The binder covered a surface of the DUF1840 domain-containing protein from Orrella made up of methionine-rich strands, neighbouring loops, the C-terminal tail and a helical edge. The starting design was a 94-residue helical minibinder. Every structure and binding outcome described here was computed, not measured.

Target: MLVTFSSKADMDVMMMEKDARQVLTAAGKITGPEIPERGVFTVEQIDEALHSLQLAIGQESASMDRHPDDQDEDEDDRKPKTKEVVLLAQRASPLMQMMRKSKQANAPVMWETGSGW

Starting binder: SEARRVRRFAEVHYGMSPEEAAEAKVEELRERGIRPSDDQRRRIADAFADYFTKLYRLSLARLGLPDEAAEAALEYSRQLRRELYRAVREIARQ

In silico complex, binder last:
């Protein structure tokens, strides 16, 4: 299922449901597995949502460092893994950009599941 | 080729390939009790490929536009999404 985020300040962002669930949970909008069919980050909520996302990204990075057997020994002369898990930061990046532009424009960010059905 | 650039655009800016987006829509139809035929699935995939191609071309065109034209580009992108979803509904009805 596709989830579409929209704002008058930026182009639409689409995510698969599993990614949207992760991002909306990290933003503090949901606590369970279900995504409301429609929702909003009001202009007043954007800064808090961005802060919550940034905290969740930092927690994910700390969790990945639980076994810190690597260090700054190599640059990118070879990619360490071909099935690297996409980090929350990478998944949330387009939405966070939309949120920043929306805050500057005093516009809400909206989402909808199953758009156009 | 353009198709390869469109795929990279979709993956970088939307976190999915055009094919992944089309299959996500097909799964959504199945959850609603609609089971698209192989022909309908192919036509839905073509519609998503066309949509992402147009978004990619729009993203390139925006780089050279003044601020006034940027608002029109955003509205056009919303029109493209509306057209995509209308096309998907039409395909699913056949």

Each candidate was made from, and compared with, the baseline, meaning the best design up to that point. All mutations were in the binder.

## Candidate 1: K25V

Binder Lys25, in helix 2, hydrogen-bonded to the backbone of target Ser115. K25V left the predicted hold on the target much tighter and became the baseline. Valine packed against target Trp117, while binder Glu28 took up the bond to Ser115. A compact nonpolar group probably suited the indole ring better than a flexible, charged one.

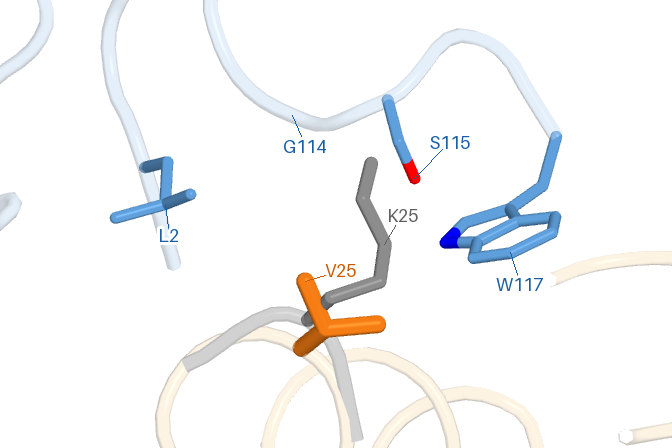
K25V near target Ser115 and Trp117, with the old side chain gray, the new one orange and target residues blue. In every panel, a dashed line is a polar contact in that particular model; some don't hold up in repeat predictions, and the text doesn't count them.

## Candidate 2: E11L, G15S, A24L

Binder Glu11 and Gly15 grazed target Arg91, while Ala24 lay against target Met1, Leu2 and Met16. The variant was expected to bind more weakly than the baseline and was discarded. Ser15 gained hydrogen bonds to target Asp19 and the Met16 backbone, but Leu24 lost alanine's close packing and its backbone bond to Met1. Leucine may have been too bulky there, although no mutation was isolated.

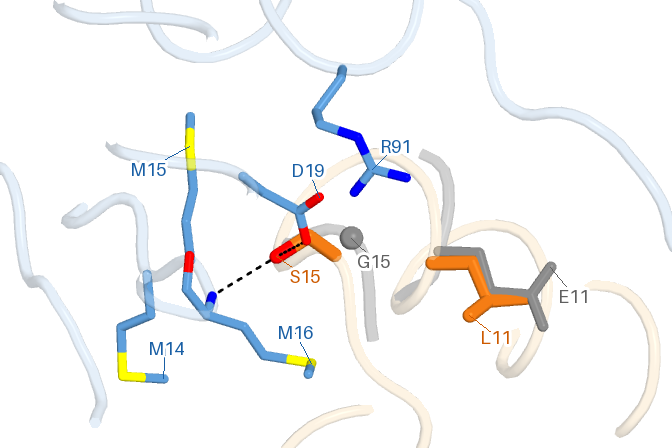
G15S and E11L near target Met15, Met16, Asp19 and Arg91, with the old binder laid onto the new pose.

## Candidate 3: E11L, L29I, R32Y

Binder Glu11 brushed target Arg91, and Leu29 and Arg32 in helix 2 packed against target Trp117. In the models, the combination appeared to impair binding and was dropped. Both helix 2 replacements still met Trp117, but Leu11 had no stable partner and binder Phe48 lost target Leu2. The cost could not be assigned to one mutation.

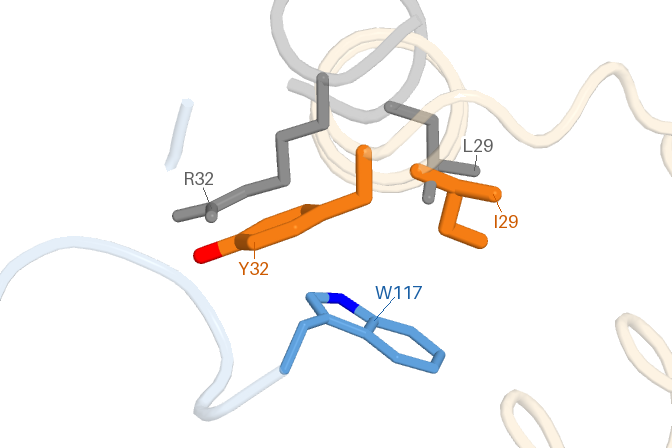
R32Y and L29I beside target Trp117.

## Candidate 4: R78Q

Binder Arg78, in helix 4, hydrogen-bonded to the backbone of target Ser7. R78Q loosened the predicted hold and was not kept. Glutamine only skimmed target Ser6 and Asp12, presumably lacking the reach to bond with this loop.

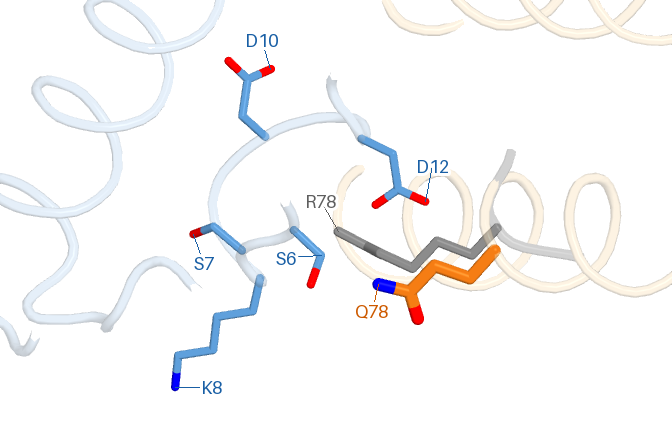
R78Q near target Ser6, Ser7 and Asp12.

## Candidate 5: E20W, F48Y, R89F

Binder Glu20 lightly touched target Met16, Phe48 packed against target Leu2, and Arg89 rested on target Trp117. Much weaker binding was predicted for this variant, and it was rejected. The complex could not be modelled reliably, so no contacts were available to explain the loss.

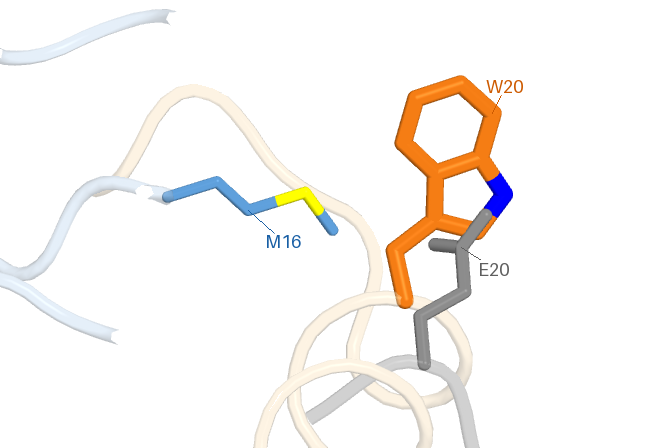
E20W near target Met16.

## Candidate 6: F52Q, L55N, L74R

In binder helix 3, Phe52 covered target Met14 and Leu55 met target Met11. Leu74, in helix 4, lay across target Ala9, Asp10 and Met11. Together, the mutations appeared to impair modelled binding severely and were discarded. Arg74 bonded to the backbone of target Lys8, but all three positions lost or weakened their methionine contacts. Polar groups were probably poor partners for these nonpolar side chains.

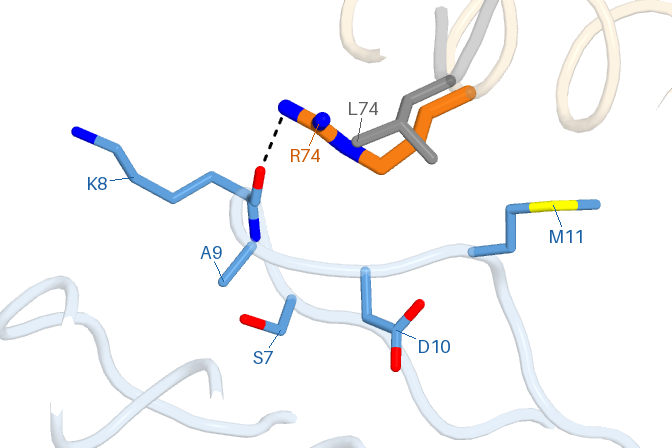
L74R against target Lys8, Ala9, Asp10 and Met11.

## Candidate 7: H13Y

Binder His13, in helix 1, made only glancing contact with target Pro94. H13Y tightened the predicted hold and was carried into the baseline. Tyrosine packed against the proline, and the backbones of binder Glu11 and Val12 gained hydrogen bonds to target Arg91. Aromatic rings pair well with proline, and the larger ring may have seated helix 1 more firmly.

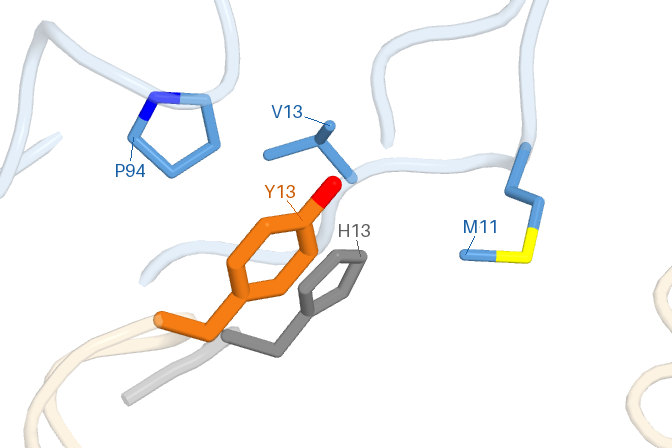
H13Y near target Met11, Val13 and Pro94.

## Candidate 8: E28I

Binder Glu28, in helix 2, packed against target Gly114 and hydrogen-bonded to target Trp117. The E28I variant was expected to bind more weakly and was set aside. Isoleucine touched target Met1 and Trp117, but its side chain could not hydrogen-bond, and binder Tyr85 and Arg89 lost packing on the tail. The tail seemed to need a polar partner here.

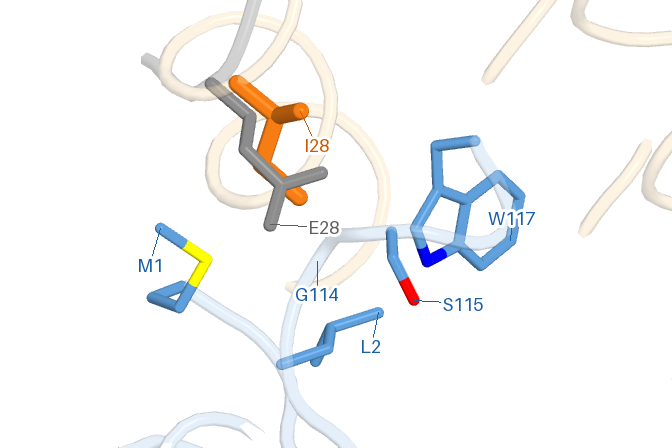
E28I near target Met1, Gly114 and Trp117.

## Candidate 9: L74E

Binder Leu74 covered the target loop from Ala9 to Met11. L74E appeared to impair predicted binding greatly and was rejected. Glutamate gave up Ala9 and Met11 and sat close to target Asp10, where repulsion between the negative charges was a likely penalty.

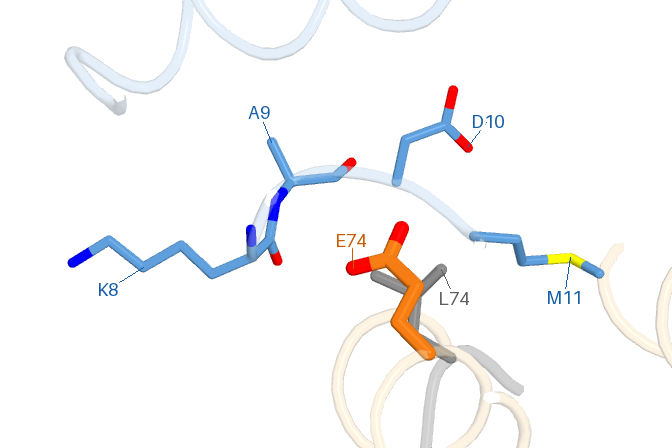
L74E beside target Ala9, Asp10 and Met11.

## Candidate 10: E11A, M16P, Y85F

The backbone of binder Glu11 bonded to target Arg91, Met16 in a binder loop packed on target Leu2 and Met14 through Met16, and Tyr85 met target Ser115 and Trp117. These mutations left the modelled hold looser and were not kept. Proline lost Leu2 and Met15, Phe85 traded Trp117 for Met14, and the Arg91 bonds disappeared. Any of these changes could have contributed.

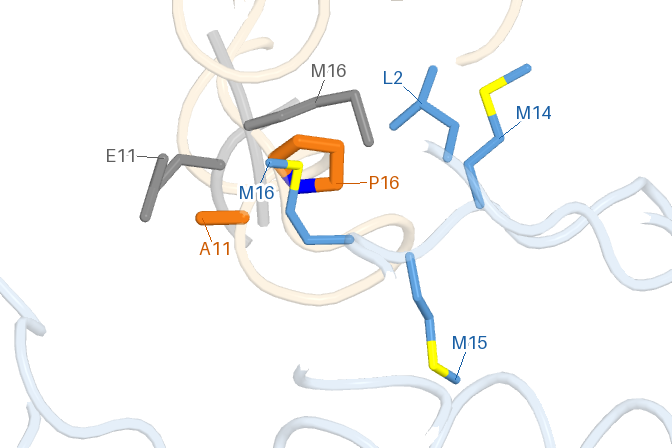
M16P and E11A, shown with target Leu2, Met14, Met15 and Met16.

## Candidate 11: E11R, Y14L, R81Y

Binder Glu11 bonded through its backbone to target Arg91, and Tyr14 packed on target Val13 and Met14. Arg81 lay on target Thr4 and Met14 and formed a salt bridge with target Asp12. The variant was predicted to bind far more weakly and was dropped. Tyr81 kept only Met14, Leu14 made little contact, and the Arg91 bonds were lost. Removing both a charge pair and aromatic packing plausibly contributed.

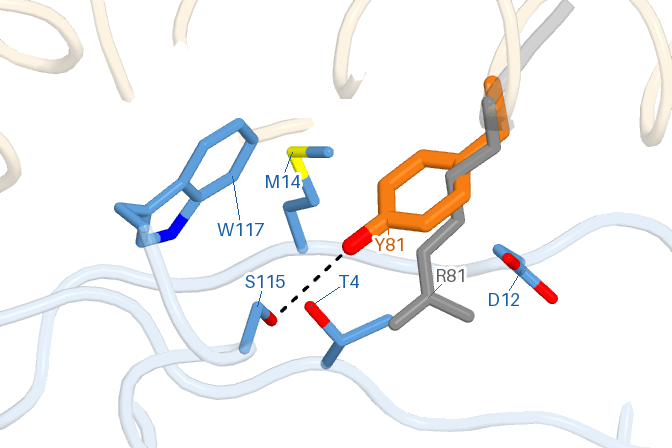
R81Y near target Thr4, Asp12 and Met14.

## Candidate 12: R32F

Binder Arg32 hydrogen-bonded to the backbone of target Trp117. R32F appeared to have essentially no effect on computed binding, so the baseline stood. Phenylalanine packed against the tryptophan instead, perhaps offsetting the lost bond.

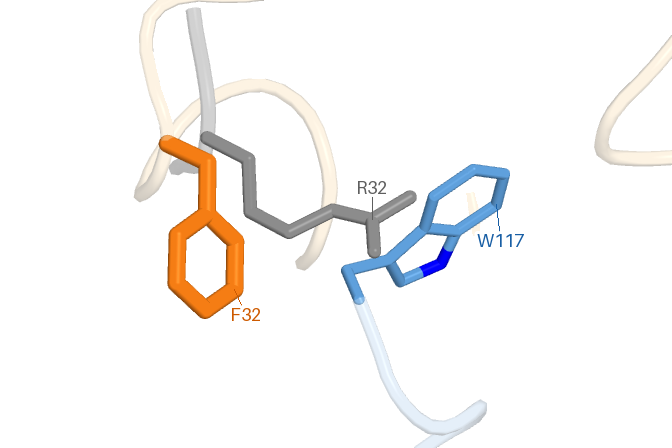
R32F beside target Trp117.

## Candidate 13: A21I

Binder Ala21, in helix 2, only just reached target Leu2. A21I left the predicted hold much looser and was discarded. Isoleucine packed on Leu2, but helix 1 lost its contacts with target Arg91 and Pro94. The added bulk may have shifted the binder, gaining a local contact at the expense of more distant ones.

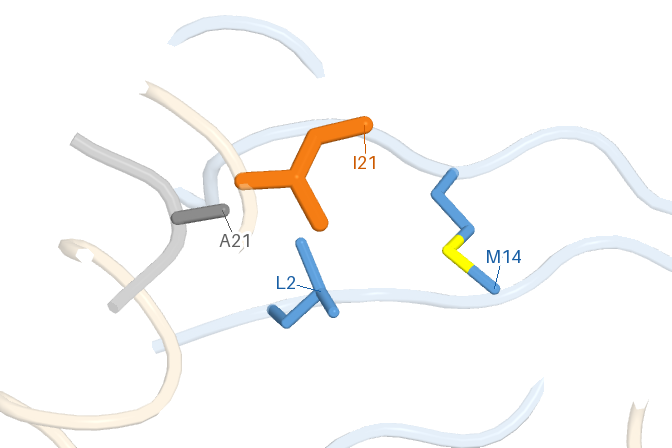
A21I near target Leu2 and Met14.

## Candidate 14: R78V

Binder Arg78 hydrogen-bonded to the backbones of target Ser7 and Lys8. The R78V variant was expected to bind more weakly and was not retained. Valine made no lasting contact with the target. Together with R78Q, this suggested that the loop required a long hydrogen-bond donor.

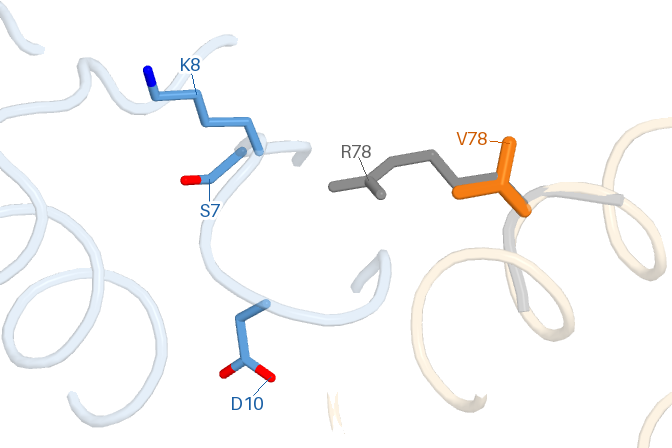
R78V near target Ser7, Lys8 and Asp10.

## Candidate 15: E20V

Binder Glu20, in helix 2, grazed target Met16. E20V appeared to impair modelled binding sharply and was rejected. Valine packed on the methionine, but helix 1 lost its bonds to target Arg91 and binder Phe48 left target Trp117. The local contacts did not explain so large a loss.

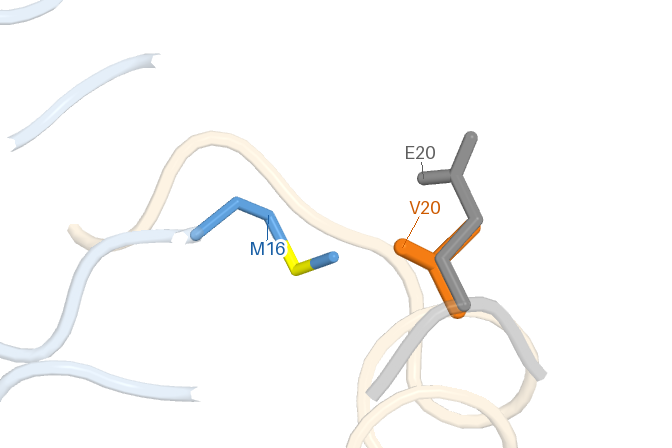
E20V beside target Met16.

## Candidate 16: L74Y

Binder Leu74 rested on target Ala9, Asp10 and Met11. L74Y left the predicted hold about as it was, and leucine stayed in the baseline. Tyrosine covered the same residues, suggesting that the site had room for a larger uncharged side chain but gained nothing from it.

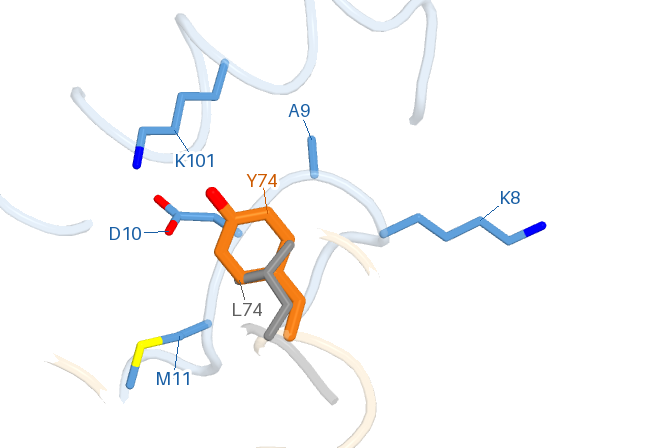
L74Y against target Ala9, Asp10 and Met11.

## Candidate 17: Y14F, A24L, E28M

Binder Tyr14 packed on target Val13 and Met14, Ala24 on target Met1, Leu2 and Met16, and Glu28 on target Gly114, with a hydrogen bond to Trp117. The variant was expected to bind far more weakly and was dropped. Phe14 preserved its packing, whereas Leu24 lost Met1 and Met28 lost the hydrogen bond. Earlier results made the latter two mutations the likelier causes, though neither was tested alone.

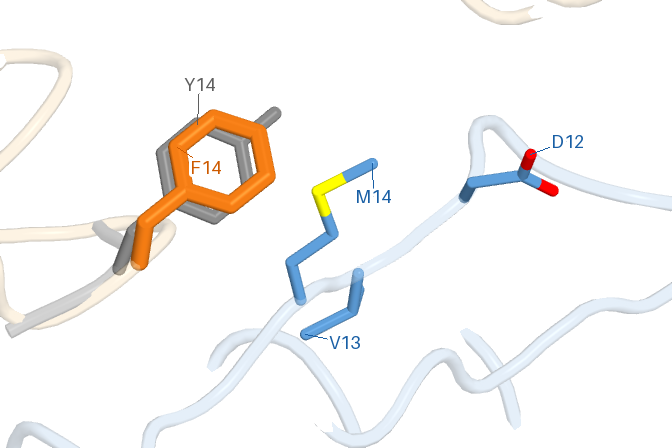
Y14F near target Asp12, Val13 and Met14.

## Candidate 18: E28Q

Binder Glu28 lay against target Gly114 and bonded to target Trp117. E28Q appeared to make little difference to predicted binding and was not adopted. Glutamine kept the Trp117 bond, added one to the backbone of target Thr113 and touched target Met1. Given the E28I result, hydrogen bonding probably mattered more here than charge.

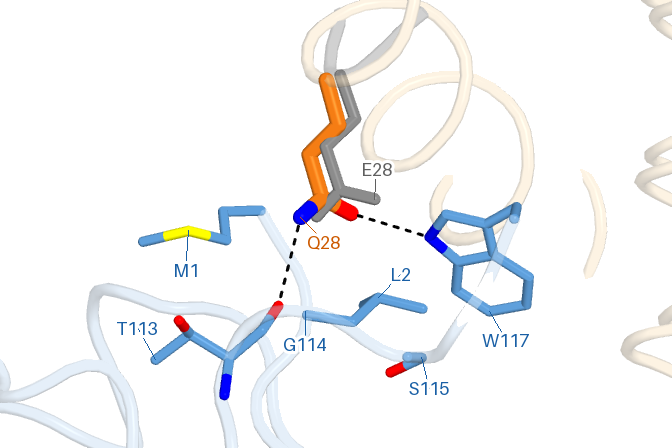
E28Q near target Met1, Thr113 and Trp117.

## Candidate 19: Y14F, L74V, V88T

Binder Tyr14 met target Val13 and Met14, Leu74 covered target Ala9 through Met11, and Val88, in helix 4, packed on target Trp117. The mutations left the predicted hold tighter, and all were carried forward. Phe14 kept its partners, Val74 packed on target Lys8 and Asp10, and Thr88 only brushed Trp117. Binder Glu28 regained bonds to target Ser115, but these had also returned in candidates that fared worse. The contacts did not clearly explain the gain, and no single mutation could be credited.

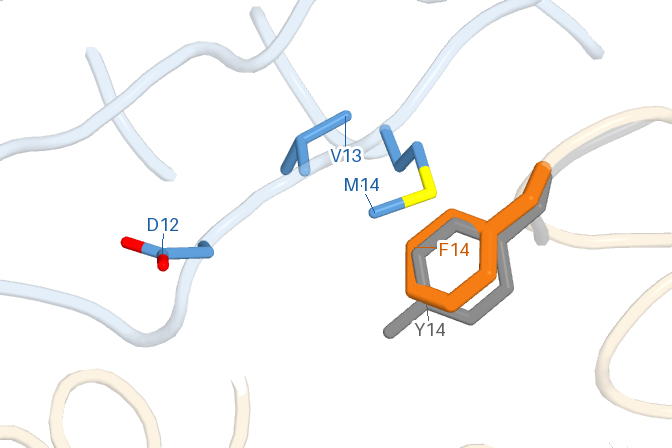
Y14F beside target Asp12, Val13 and Met14.

## The resulting design

Candidate 19 was the best design overall, carrying H13Y, Y14F, K25V, L74V and V88T. Its interface was modelled with confidence, and its predicted binding was far better than that of the starting design.

Final binder: SEARRVRRFAEVYFGMSPEEAAEAVVEELRERGIRPSDDQRRRIADAFADYFTKLYRLSLARLGLPDEAAEAAVEYSRQLRRELYRATREIARQ

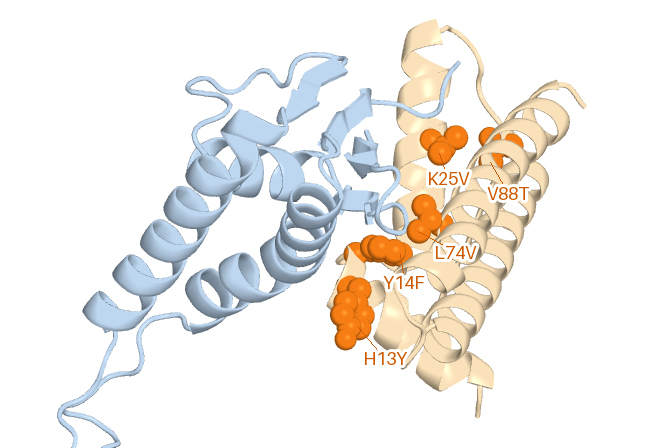
The whole final complex, with the target pale blue, the binder pale orange and side chains that differ from the start as orange spheres.

## What the predictions favored

The predictions favored nonpolar cover for the target's strands, supplied by binder Phe14, Met16, Ala24, Phe48 and Tyr51 over target Leu2 and Val13 through Met16. Binder Leu58 helped cover target Met11. At the helical edge, tyrosine at binder position 13 suited target Pro94, alongside backbone bonds from positions 11 and 12 to target Arg91.

The target's tail favored mixed chemistry. Valine outperformed lysine at binder position 25, while Leu29, Arg32, Arg89 and Ala92 surrounded target Trp117 in the final model. Position 28 did best with a hydrogen-bonding glutamate or glutamine, and position 32 accepted arginine or phenylalanine.

Along the target's Ser7 to Asp12 loop, the models favored arginine at binder position 78 and an uncharged residue at 74. Binder Arg62 and Arg81 formed salt bridges with target Asp10 and Asp12, respectively.

The predictions argued against an acid at binder position 74, shorter side chains at 78, a nonpolar residue at 28, isoleucine at 21 and valine at 20. Evidence from combined mutations also cautioned, less firmly, against bulk at 24, polar residues at 52 and 55, and loss of Arg81.